Target, the hydrogenase assembly protein HypC from candidate division MSBL1: MCLAIPGKIIEVEGNKAVADFKGLEKGVRIDPLGEGVEPGDYILSHAGFAIQSIPEEEAQKTLDKFDEILKEGPEVAVG

Starting antibody Fv, heavy and light variable domains: VH: QVQLQQSGAELMKPGASVKISCKATGYTLAEYLQEWVKQRPGHGLEWIGEINAFIKYENYNEKFKGKATFTADTSSNTAYMQLSSLTSEDSAVYYCARDNVGKLNAMDYWGQGTSVTVSS VL: DIKMTQSPSSMYASLGERVTITCKASQDISKWYSWFQQKPGKSPKTLIYRSSSLSDGVPSRFSGSGSGQDYSLTISSLEYEDMGIYYCLQGKKYPYTFGSGTKLEIK

Here is the predicted structure of the unmutated complex.
Amino acid sequence: MCLAIPGKIIEVEGNKAVADFKGLEKGVRIDPLGEGVEPGDYILSHAGFAIQSIPEEEAQKTLDKFDEILKEGPEVAVG
Amino acid sequence: QVQLQQSGAELMKPGASVKISCKATGYTLAEYLQEWVKQRPGHGLEWIGEINAFIKYENYNEKFKGKATFTADTSSNTAYMQLSSLTSEDSAVYYCARDNVGKLNAMDYWGQGTSVTVSS
Amino acid sequence: DIKMTQSPSSMYASLGERVTITCKASQDISKWYSWFQQKPGKSPKTLIYRSSSLSDGVPSRFSGSGSGQDYSLTISSLEYEDMGIYYCLQGKKYPYTFGSGTKLEIK
């Protein structure tokens, strides 16, 4: 099972966005998701492309799991 | 040590087609955007378009639609651009470049260029 | 298409001098622009991306600034190796477009 860090969209401009991946801001291309991506939306990305929109509830569960991993020690799942 | 190694110079006749290769080392081609750029003496640089083969994404400058076609072979980590129906206007140096979307760093690494000369 | 008006088209400067090259976009491109250096016989090399961020391995004497439609590249103290042609690029709106270039020569 592969656990990916969801990105929270911070800023959108055209087909480009900035998303926050647990404190790490990265550029993403939102072309694959089409129209309607807004700040606050959660996405999964691959190769810098937002490939899936996910519900906030699902995103938060995943983020909570990463928080638990970080509390238990430096087993790093960055990137 | 990211490198983009392009195929060698081509001398072509009008009406022919040419395929330029761009082999990436030091990174996985499918994980980035590949850009293609044309440079003619005295005309500066022109963006041709971009491709990501993994998500099957291509975007062409309207000026080059029908002229340029992008492909990629992920198993050889190589991108290609084909130019069709060559004319003297297509004589130029062509570059591939990597787009680092995560850093919002367009064209952070460039190939060495491929010279295409179309004779009459 | 967004037109990038780059100036000057060429210039001479002495070693150690401060050099500024400008690029004006025909519309607001925010921070979606880059600067490239092309030395004679070589491919372009990215110097600055996202308006002011230095690419890896680029000397700190290079800096980028600007906003909206007006952008500049500054070389704080010119070195002999800085001779070449400099291009700006806007990456906000398709098609991506380059400035026409500035040839920098050392006198």
């Amino acid at each position: 099972m592969c656990l990916a860090i969801p990105g929270k969209i911070i800023e959108v401009e055209g087909n480009k966005a900035v998303a926050d991946f647990k404190g790490l801001e990265k550029g993403v291309r939102i072309d694959p998701l089409g129209e309607g991506v807004e700040p606050g939306d959660y996405i999964l990305s691959h190769a810098g492309f937002a490939i899936q929109s996910i519900p906030e509830e699902e995103a938060q569960k995943t983020l909570d799991k990463f928080d638990e991993i970080l509390k238990e020690g430096p087993e790093v799942a960055v990137g | 040590q990211v490198q983009l190694q392009q195929s060698g110079a081509e001398l072509m006749k009008p009406g022919a087609s040419v395929k330029i290769s761009c082999k990436a080392t030091g990174y996985t081609l499918a994980e980035y955007l590949q850009e293609w750029v044309k440079q003619r003496p005295g005309h500066g640089l022109e963006w041709i378009g971009e491709i990501n083969a993994f998500i099957k994404y291509e975007n062409y400058n309207e000026k080059f639609k029908g002229k340029a076609t992008f492909t990629a072979d992920t198993s050889s980590n190589t991108a290609y651009m084909q130019l069709s129906s060559l004319t003297s206007e297509d004589s130029a140096v062509y570059y591939c470049a990597r787009d680092n979307v995560g850093k919002l760093n367009a064209m952070d690494y460039w190939g060495q260029g491929t010279s295409v000369t179309v004779s009459s | 298409d967004i037109k990038m008006t780059q100036s000057p088209s060429s210039m001479y400067a002495s070693l150690g001098e401060r050099v500024t090259i400008t690029c004006k976009a025909s519309q607001d491109i925010s921070k979606w622009y880059s600067w490239f250096q092309q030395k004679p016989g070589k491919s372009p090399k990215t110097l600055i991306y996202r308006s002011s961020s230095l690419s890896d391995g680029v000397p700190s004497r290079f800096s980028g600034s600007g906003s909206g439609q007006d952008y500049s590249l500054t070389i704080s103290s010119l070195e002999y190796e800085d001779m070449g042609i400099y291009y700006c690029l806007q990456g906000k709106k398709y098609p991506y477009t380059f400035g026409s270039g500035t040839k920098l020569e050392i006198k």

The site spans target strands and loops. The heavy chain meets Gly27, Val28, Arg29, Asp31 and the stretch from His46 to Phe49, while the light chain faces mainly Glu11, Glu13, Asn15 and Lys16. Numbering is sequential along each chain rather than by an antibody scheme.

All structures and binding effects here are computed, not measured. Each candidate is made from, and compared with, the best so far, called the working design.

## Candidate 1: heavy 54

Problem: What does heavy F54A, in CDR-H2, do to binding?

Solution: It is predicted to improve binding. Phe54 packs against target His46, whereas Ala54 only grazes His46 and Ala47. Heavy Asn52 gains a hydrogen bond to the target's Ala47 backbone, so removing the ring may let the loop settle more comfortably. The substitution enters the working design.

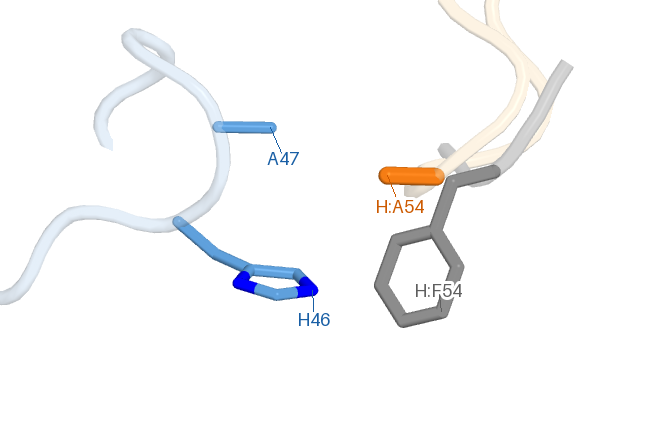
Heavy F54A beside target His46 and Ala47, with the old side chain gray, the new one orange and target residues blue. Only one of the repeated predictions is pictured each time, with dashes for its possible hydrogen bonds; the description keeps to bonds found in a majority of the models.

## Candidate 2: heavy 52 and 57, light 92

Problem: How do heavy N52L and Y57F (CDR-H2) fare with light K92F (CDR-L3)?

Solution: Predicted binding is about the same. Leu52 trades the hydrogen bond to target Ala47 for packing. Phe57, lacking a hydroxyl, loses its bond to target Arg29 but still rests on Asp31 and Phe49. Light 92 remains peripheral. Nothing is carried forward.

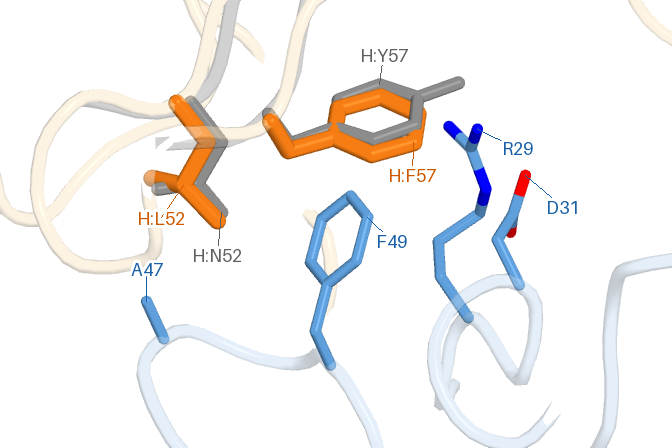
Heavy Y57F and N52L near target Arg29, Asp31, Ala47 and Phe49.

## Candidate 3: heavy 57 and 102, light 31

Problem: What follows from heavy Y57Q, heavy G102S (CDR-H3) and light K31A (CDR-L1)?

Solution: The candidate is less likely to bind, by the model, and is dropped. Gln57 loses the bond to target Arg29 and the ring's packing on Asp31 and Phe49. Ala31 cannot form the salt bridge to target Glu11, though Ser102 keeps the backbone bond to Gly27. Either the lost ring or the lost charge could be responsible.

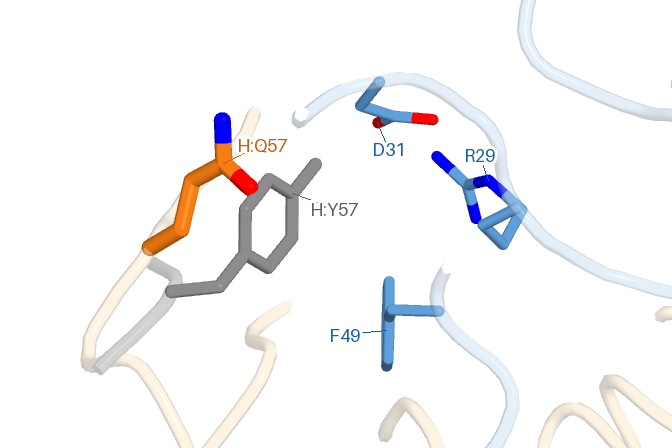
Heavy Y57Q with target Arg29, Asp31 and Phe49.

## Candidate 4: heavy 33, light 91 and 96

Problem: What happens when heavy L33F (CDR-H1) joins light G91V and Y96P (CDR-L3)?

Solution: The set is inferior by the score and is not kept. Phe33 reaches target Arg29 as well as Phe49, but heavy Asn52, Tyr57 and Val101 each lose packing, which suggests crowding. Val91 keeps its backbone bond to target Lys16, while Pro96 loses the tyrosine's bond to that lysine. No single cause is isolated.

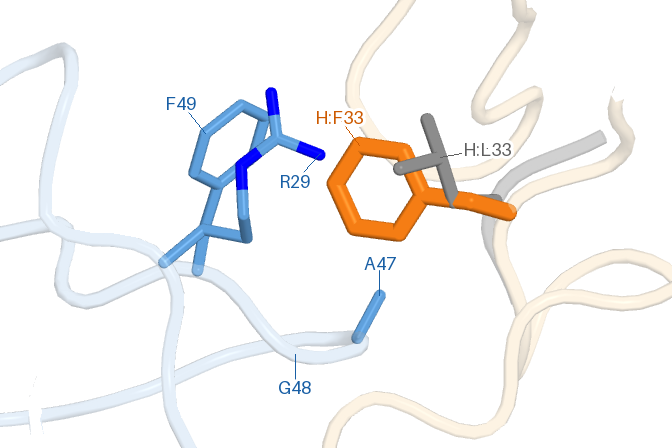
Heavy L33F among target Arg29, Ala47, Gly48 and Phe49.

## Candidate 5: heavy 33

Problem: What is the effect of heavy L33G alone?

Solution: It is predicted to impair binding severely. Leu33 packs on target Phe49, and glycine has no side chain to do so. A new salt bridge from heavy Asp99 to target Arg29 does not compensate. Hydrophobic cover for Phe49 appears important, although glycine may also loosen the loop. Leu33 stays.

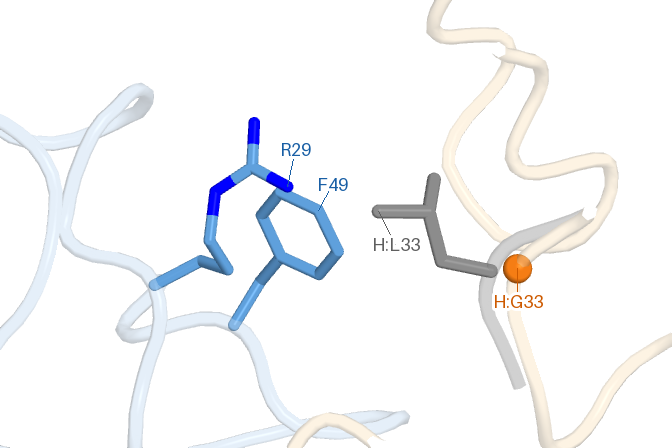
Heavy L33G near target Arg29 and Phe49.

## Candidate 6: light 92

Problem: How does light K92F perform by itself?

Solution: The score is essentially level. In the working design Lys92 only brushes target Glu13, and Phe92 merely skims Gly14 and Asn15. With so little contact either way, the exchange seems to matter little here and is not adopted.

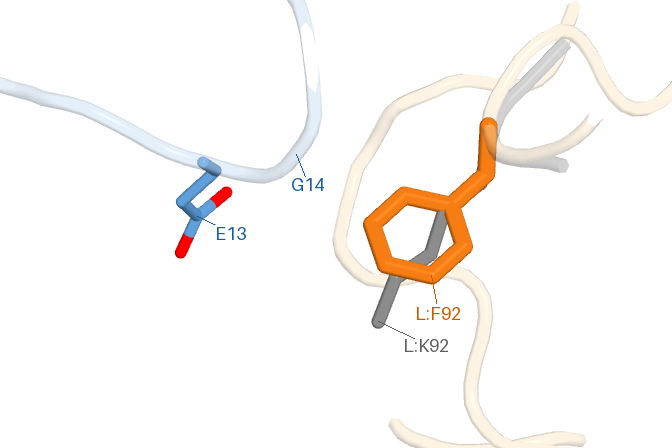
Light K92F beside target Glu13 and Gly14.

## Candidate 7: heavy 102, light 31 and 94

Problem: What comes of heavy G102N with light K31Q and Y94S (CDR-L3)?

Solution: The model finds little difference. Asn102 keeps the backbone bond to target Gly27 and adds packing on Lys26. Gln31 gives up the salt bridge to target Glu11, and Ser94 the hydrogen bonds to Asn15 and Arg29. These polar links may be dispensable, or the new packing may offset their loss. The working design stands.

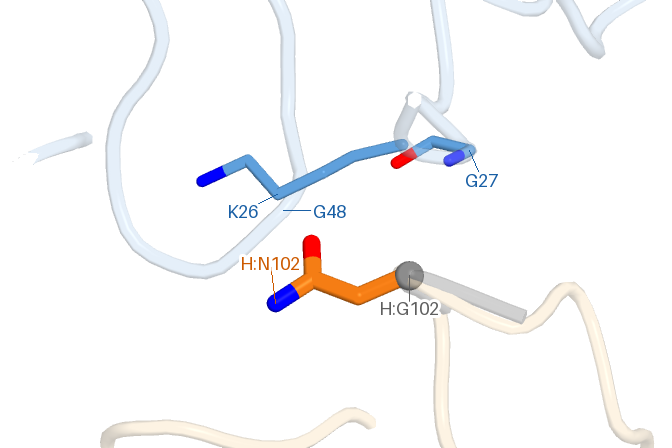
Heavy G102N with target Lys26, Gly27 and Gly48.

## Candidate 8: heavy 30, light 32

Problem: How do heavy A30V (CDR-H1) and light W32R (CDR-L1) affect binding?

Solution: The candidate is far less likely to bind, by the model, and is discarded. In the working design, heavy Ala30 grazes target Ala47, while light Trp32 hydrogen-bonds to Glu13 and packs on it and Lys16. Arginine might suit the glutamate yet repel the lysine, but no reliable complex emerges to explain the result.

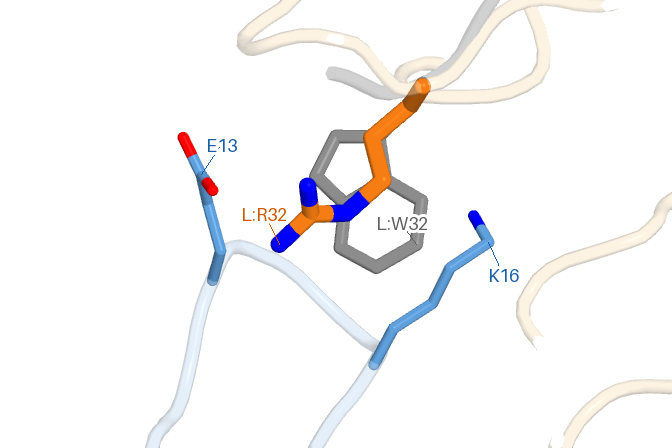
Light W32R overlaid on the working design's pose, with target Glu13 and Lys16.

## Candidate 9: heavy 55 and 104, light 32

Problem: What results from heavy I55Y (CDR-H2), heavy L104V (CDR-H3) and light W32A?

Solution: Predicted binding is greatly impaired. Tyr55 keeps target Phe49 but leaves His46 for Pro32 and Ile51. The shorter Val104 no longer reaches target Gly27. Ala32 loses the hydrogen bond to Glu13 and the packing on Lys16, and light Gly91 loses its bond to that lysine too. This thinning around target Lys16 and Gly27 may contribute. None is kept.

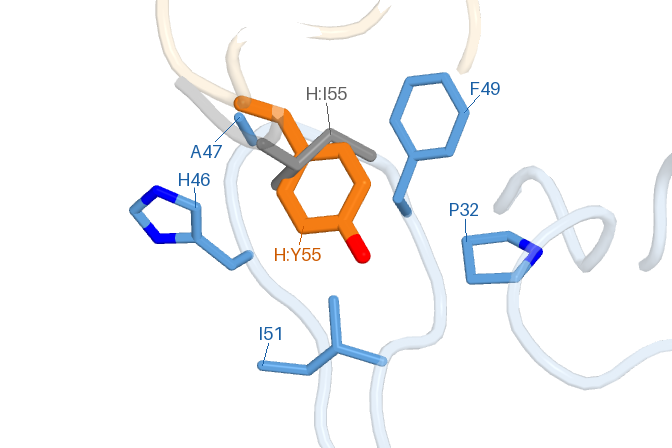
Heavy I55Y among target Pro32, His46, Phe49 and Ile51.

## Candidate 10: heavy 52 and 102, light 94

Problem: What do heavy N52Y, heavy G102Y and light Y94W do together?

Solution: They are far inferior by the score and are set aside. The model cannot place this antibody with confidence. The original residues hydrogen-bond to target Ala47, Gly27, and Asn15 and Arg29 respectively, so larger rings might obstruct a close approach, but that is conjecture.

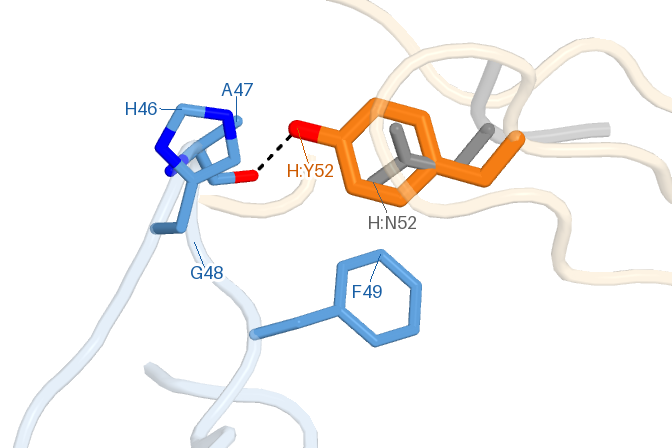
Heavy N52Y near target His46, Ala47, Gly48 and Phe49.

## Candidate 11: light 94

Problem: How does light Y94N alone compare?

Solution: It leaves predicted binding roughly unchanged. Asn94 loses the tyrosine's hydrogen bonds to target Asn15 and Arg29, while light Lys92 gains packing on Glu13. As with serine here, the result suggests those bonds add little net benefit. Tyr94 is retained.

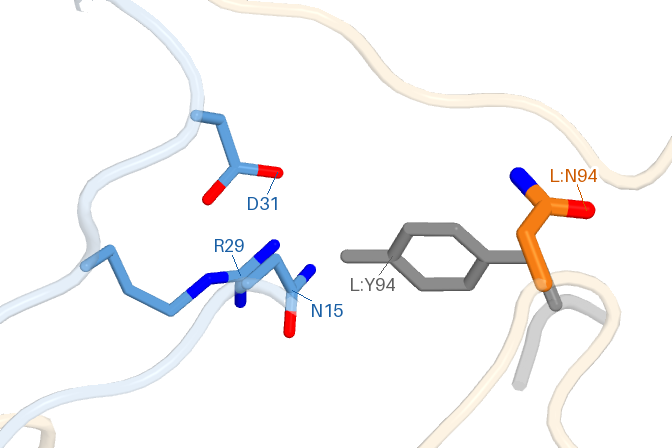
Light Y94N with target Asn15, Arg29 and Asp31.

## Candidate 12: heavy 33 and 104

Problem: What is the outcome of heavy L33I with heavy L104R?

Solution: Binding becomes much less likely, by the model, and both leucines stay. Leu33 packs on target Phe49, and Leu104 on Lys16 and Gly27. Isoleucine branches closer to the backbone, and arginine would bring positive charge toward Lys16. Either could hurt, but the predicted complex is too uncertain to say.

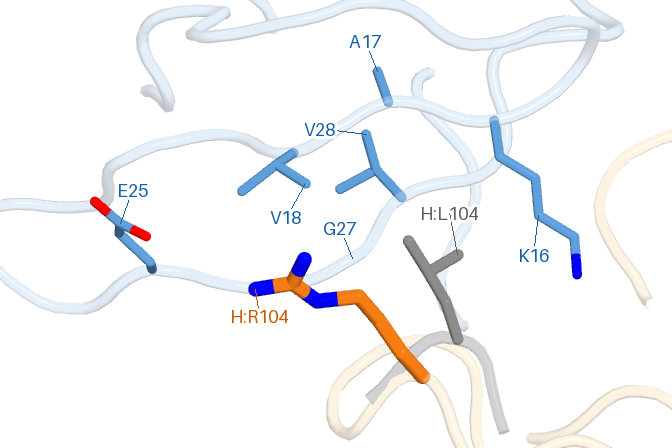
Heavy L104R near target Lys16, Val18, Glu25 and Gly27.

## Candidate 13: heavy 57 and 101, light 32

Problem: How do heavy Y57F, heavy V101I (CDR-H3) and light W32Q fare?

Solution: Together they are superior by the score. Ile101 keeps valine's packing on target Val28, Arg29 and Gly48, and its extra carbon extends the reach to Phe49. Phe57 preserves ring packing without the bond to Arg29. Gln32 still hydrogen-bonds to target Glu13, though it loses packing on Lys16, and heavy Asn52 loses its bond to Ala47. Fuller cover of Phe49 is a plausible, unisolated cause. All three join the working design.

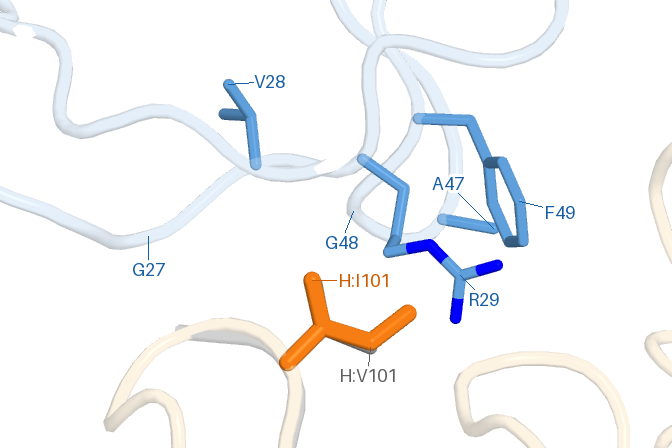
Heavy V101I with target Val28, Arg29, Gly48 and Phe49.

## Candidate 14: heavy 99 and 104

Problem: What do heavy D99I and L104I, both in CDR-H3, change?

Solution: The pair is predicted to impair binding sharply and is not adopted. Asp99 lies at the fringe of target Arg29, and Leu104 rests on Lys16 and Gly27. Losing the acid or altering the branching could disturb the loop, but there is no trustworthy structure to settle it.

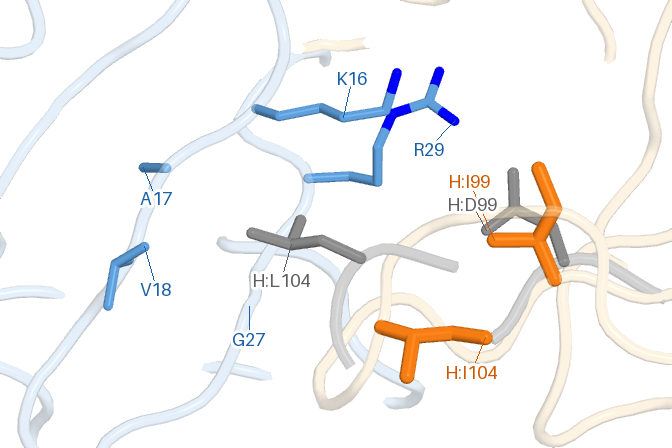
Heavy L104I and D99I overlaid on the working design's pose, near target Lys16, Gly27 and Arg29.

## Candidate 15: light 92 and 94

Problem: What happens when light K92F is paired with light Y94P?

Solution: This candidate is more likely to bind, by the model. Where Lys92 makes only glancing contact, Phe92 packs on target Glu13 and Gly14 and forms a backbone bond with Asn15. Pro94 gives up the tyrosine's hydrogen bonds but still packs on Asn15. Light Ser30 gains packing on Glu13 and light Tyr96 a bond to Asn15, although heavy Glu50 now lies near the like-charged target Asp31. Since K92F alone is neutral in an earlier design, proline may shape the loop to seat the ring. Both are carried forward.

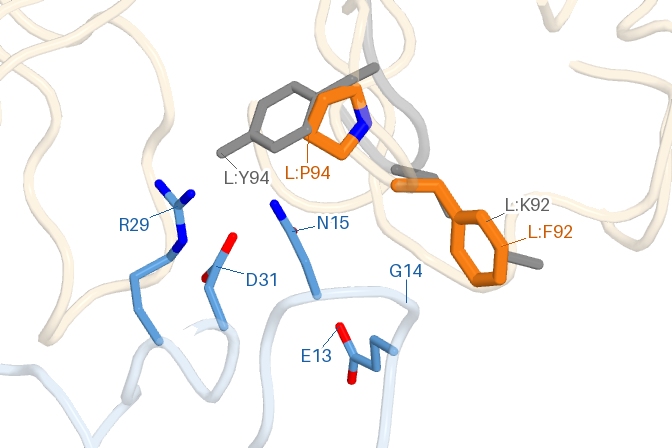
Light K92F and Y94P with target Glu13, Gly14, Asn15 and Arg29.

## The resulting design

Candidate 15 is the best overall, far superior to the start by the score, with a confidently predicted interface. It carries heavy F54A, Y57F and V101I, and light W32Q, K92F and Y94P.

Final sequence: VH: QVQLQQSGAELMKPGASVKISCKATGYTLAEYLQEWVKQRPGHGLEWIGEINAAIKFENYNEKFKGKATFTADTSSNTAYMQLSSLTSEDSAVYYCARDNIGKLNAMDYWGQGTSVTVSS VL: DIKMTQSPSSMYASLGERVTITCKASQDISKQYSWFQQKPGKSPKTLIYRSSSLSDGVPSRFSGSGSGQDYSLTISSLEYEDMGIYYCLQGFKPPYTFGSGTKLEIK

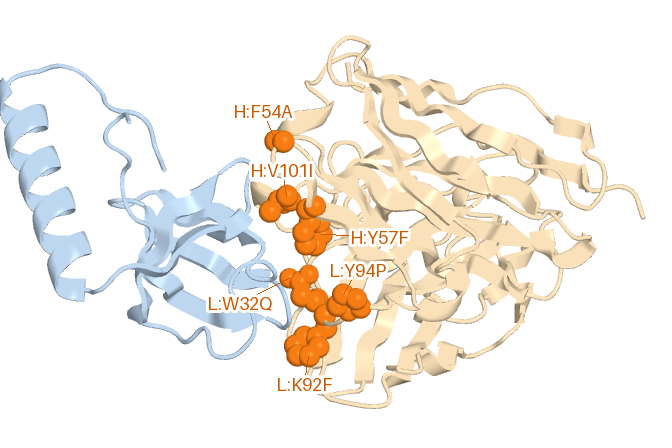
The final complex, target pale blue and binder pale orange, with side chains that differ from the start as orange spheres.

## What this target wants

The predictions favor hydrophobic cover around target Phe49, from heavy Leu33, Ile55, Phe57 and Ile101, with a small residue at heavy 54. Heavy Glu50 pairs with target Arg29, heavy 102 bonds to Gly27 through its backbone, and heavy Leu104 lies over Lys16 and Gly27.

On the light side, the favored design offers Lys31 and Arg50 to the acidic target Glu11 and Glu13, and a hydrogen-bond donor at 32 to Glu13. Light Gly91 and Tyr96 hold target Lys16, while Phe92 and Pro94 together fit the turn from Glu13 to Asn15. The tyrosine hydrogen bonds at heavy 57 and light 94 appear expendable.

The clearest thing to avoid is stripping the side chain from heavy 33. The predictions also disfavor replacing heavy Leu104, adding several bulky rings at once, and placing arginine or alanine at light 32, though those warnings rest on combined substitutions.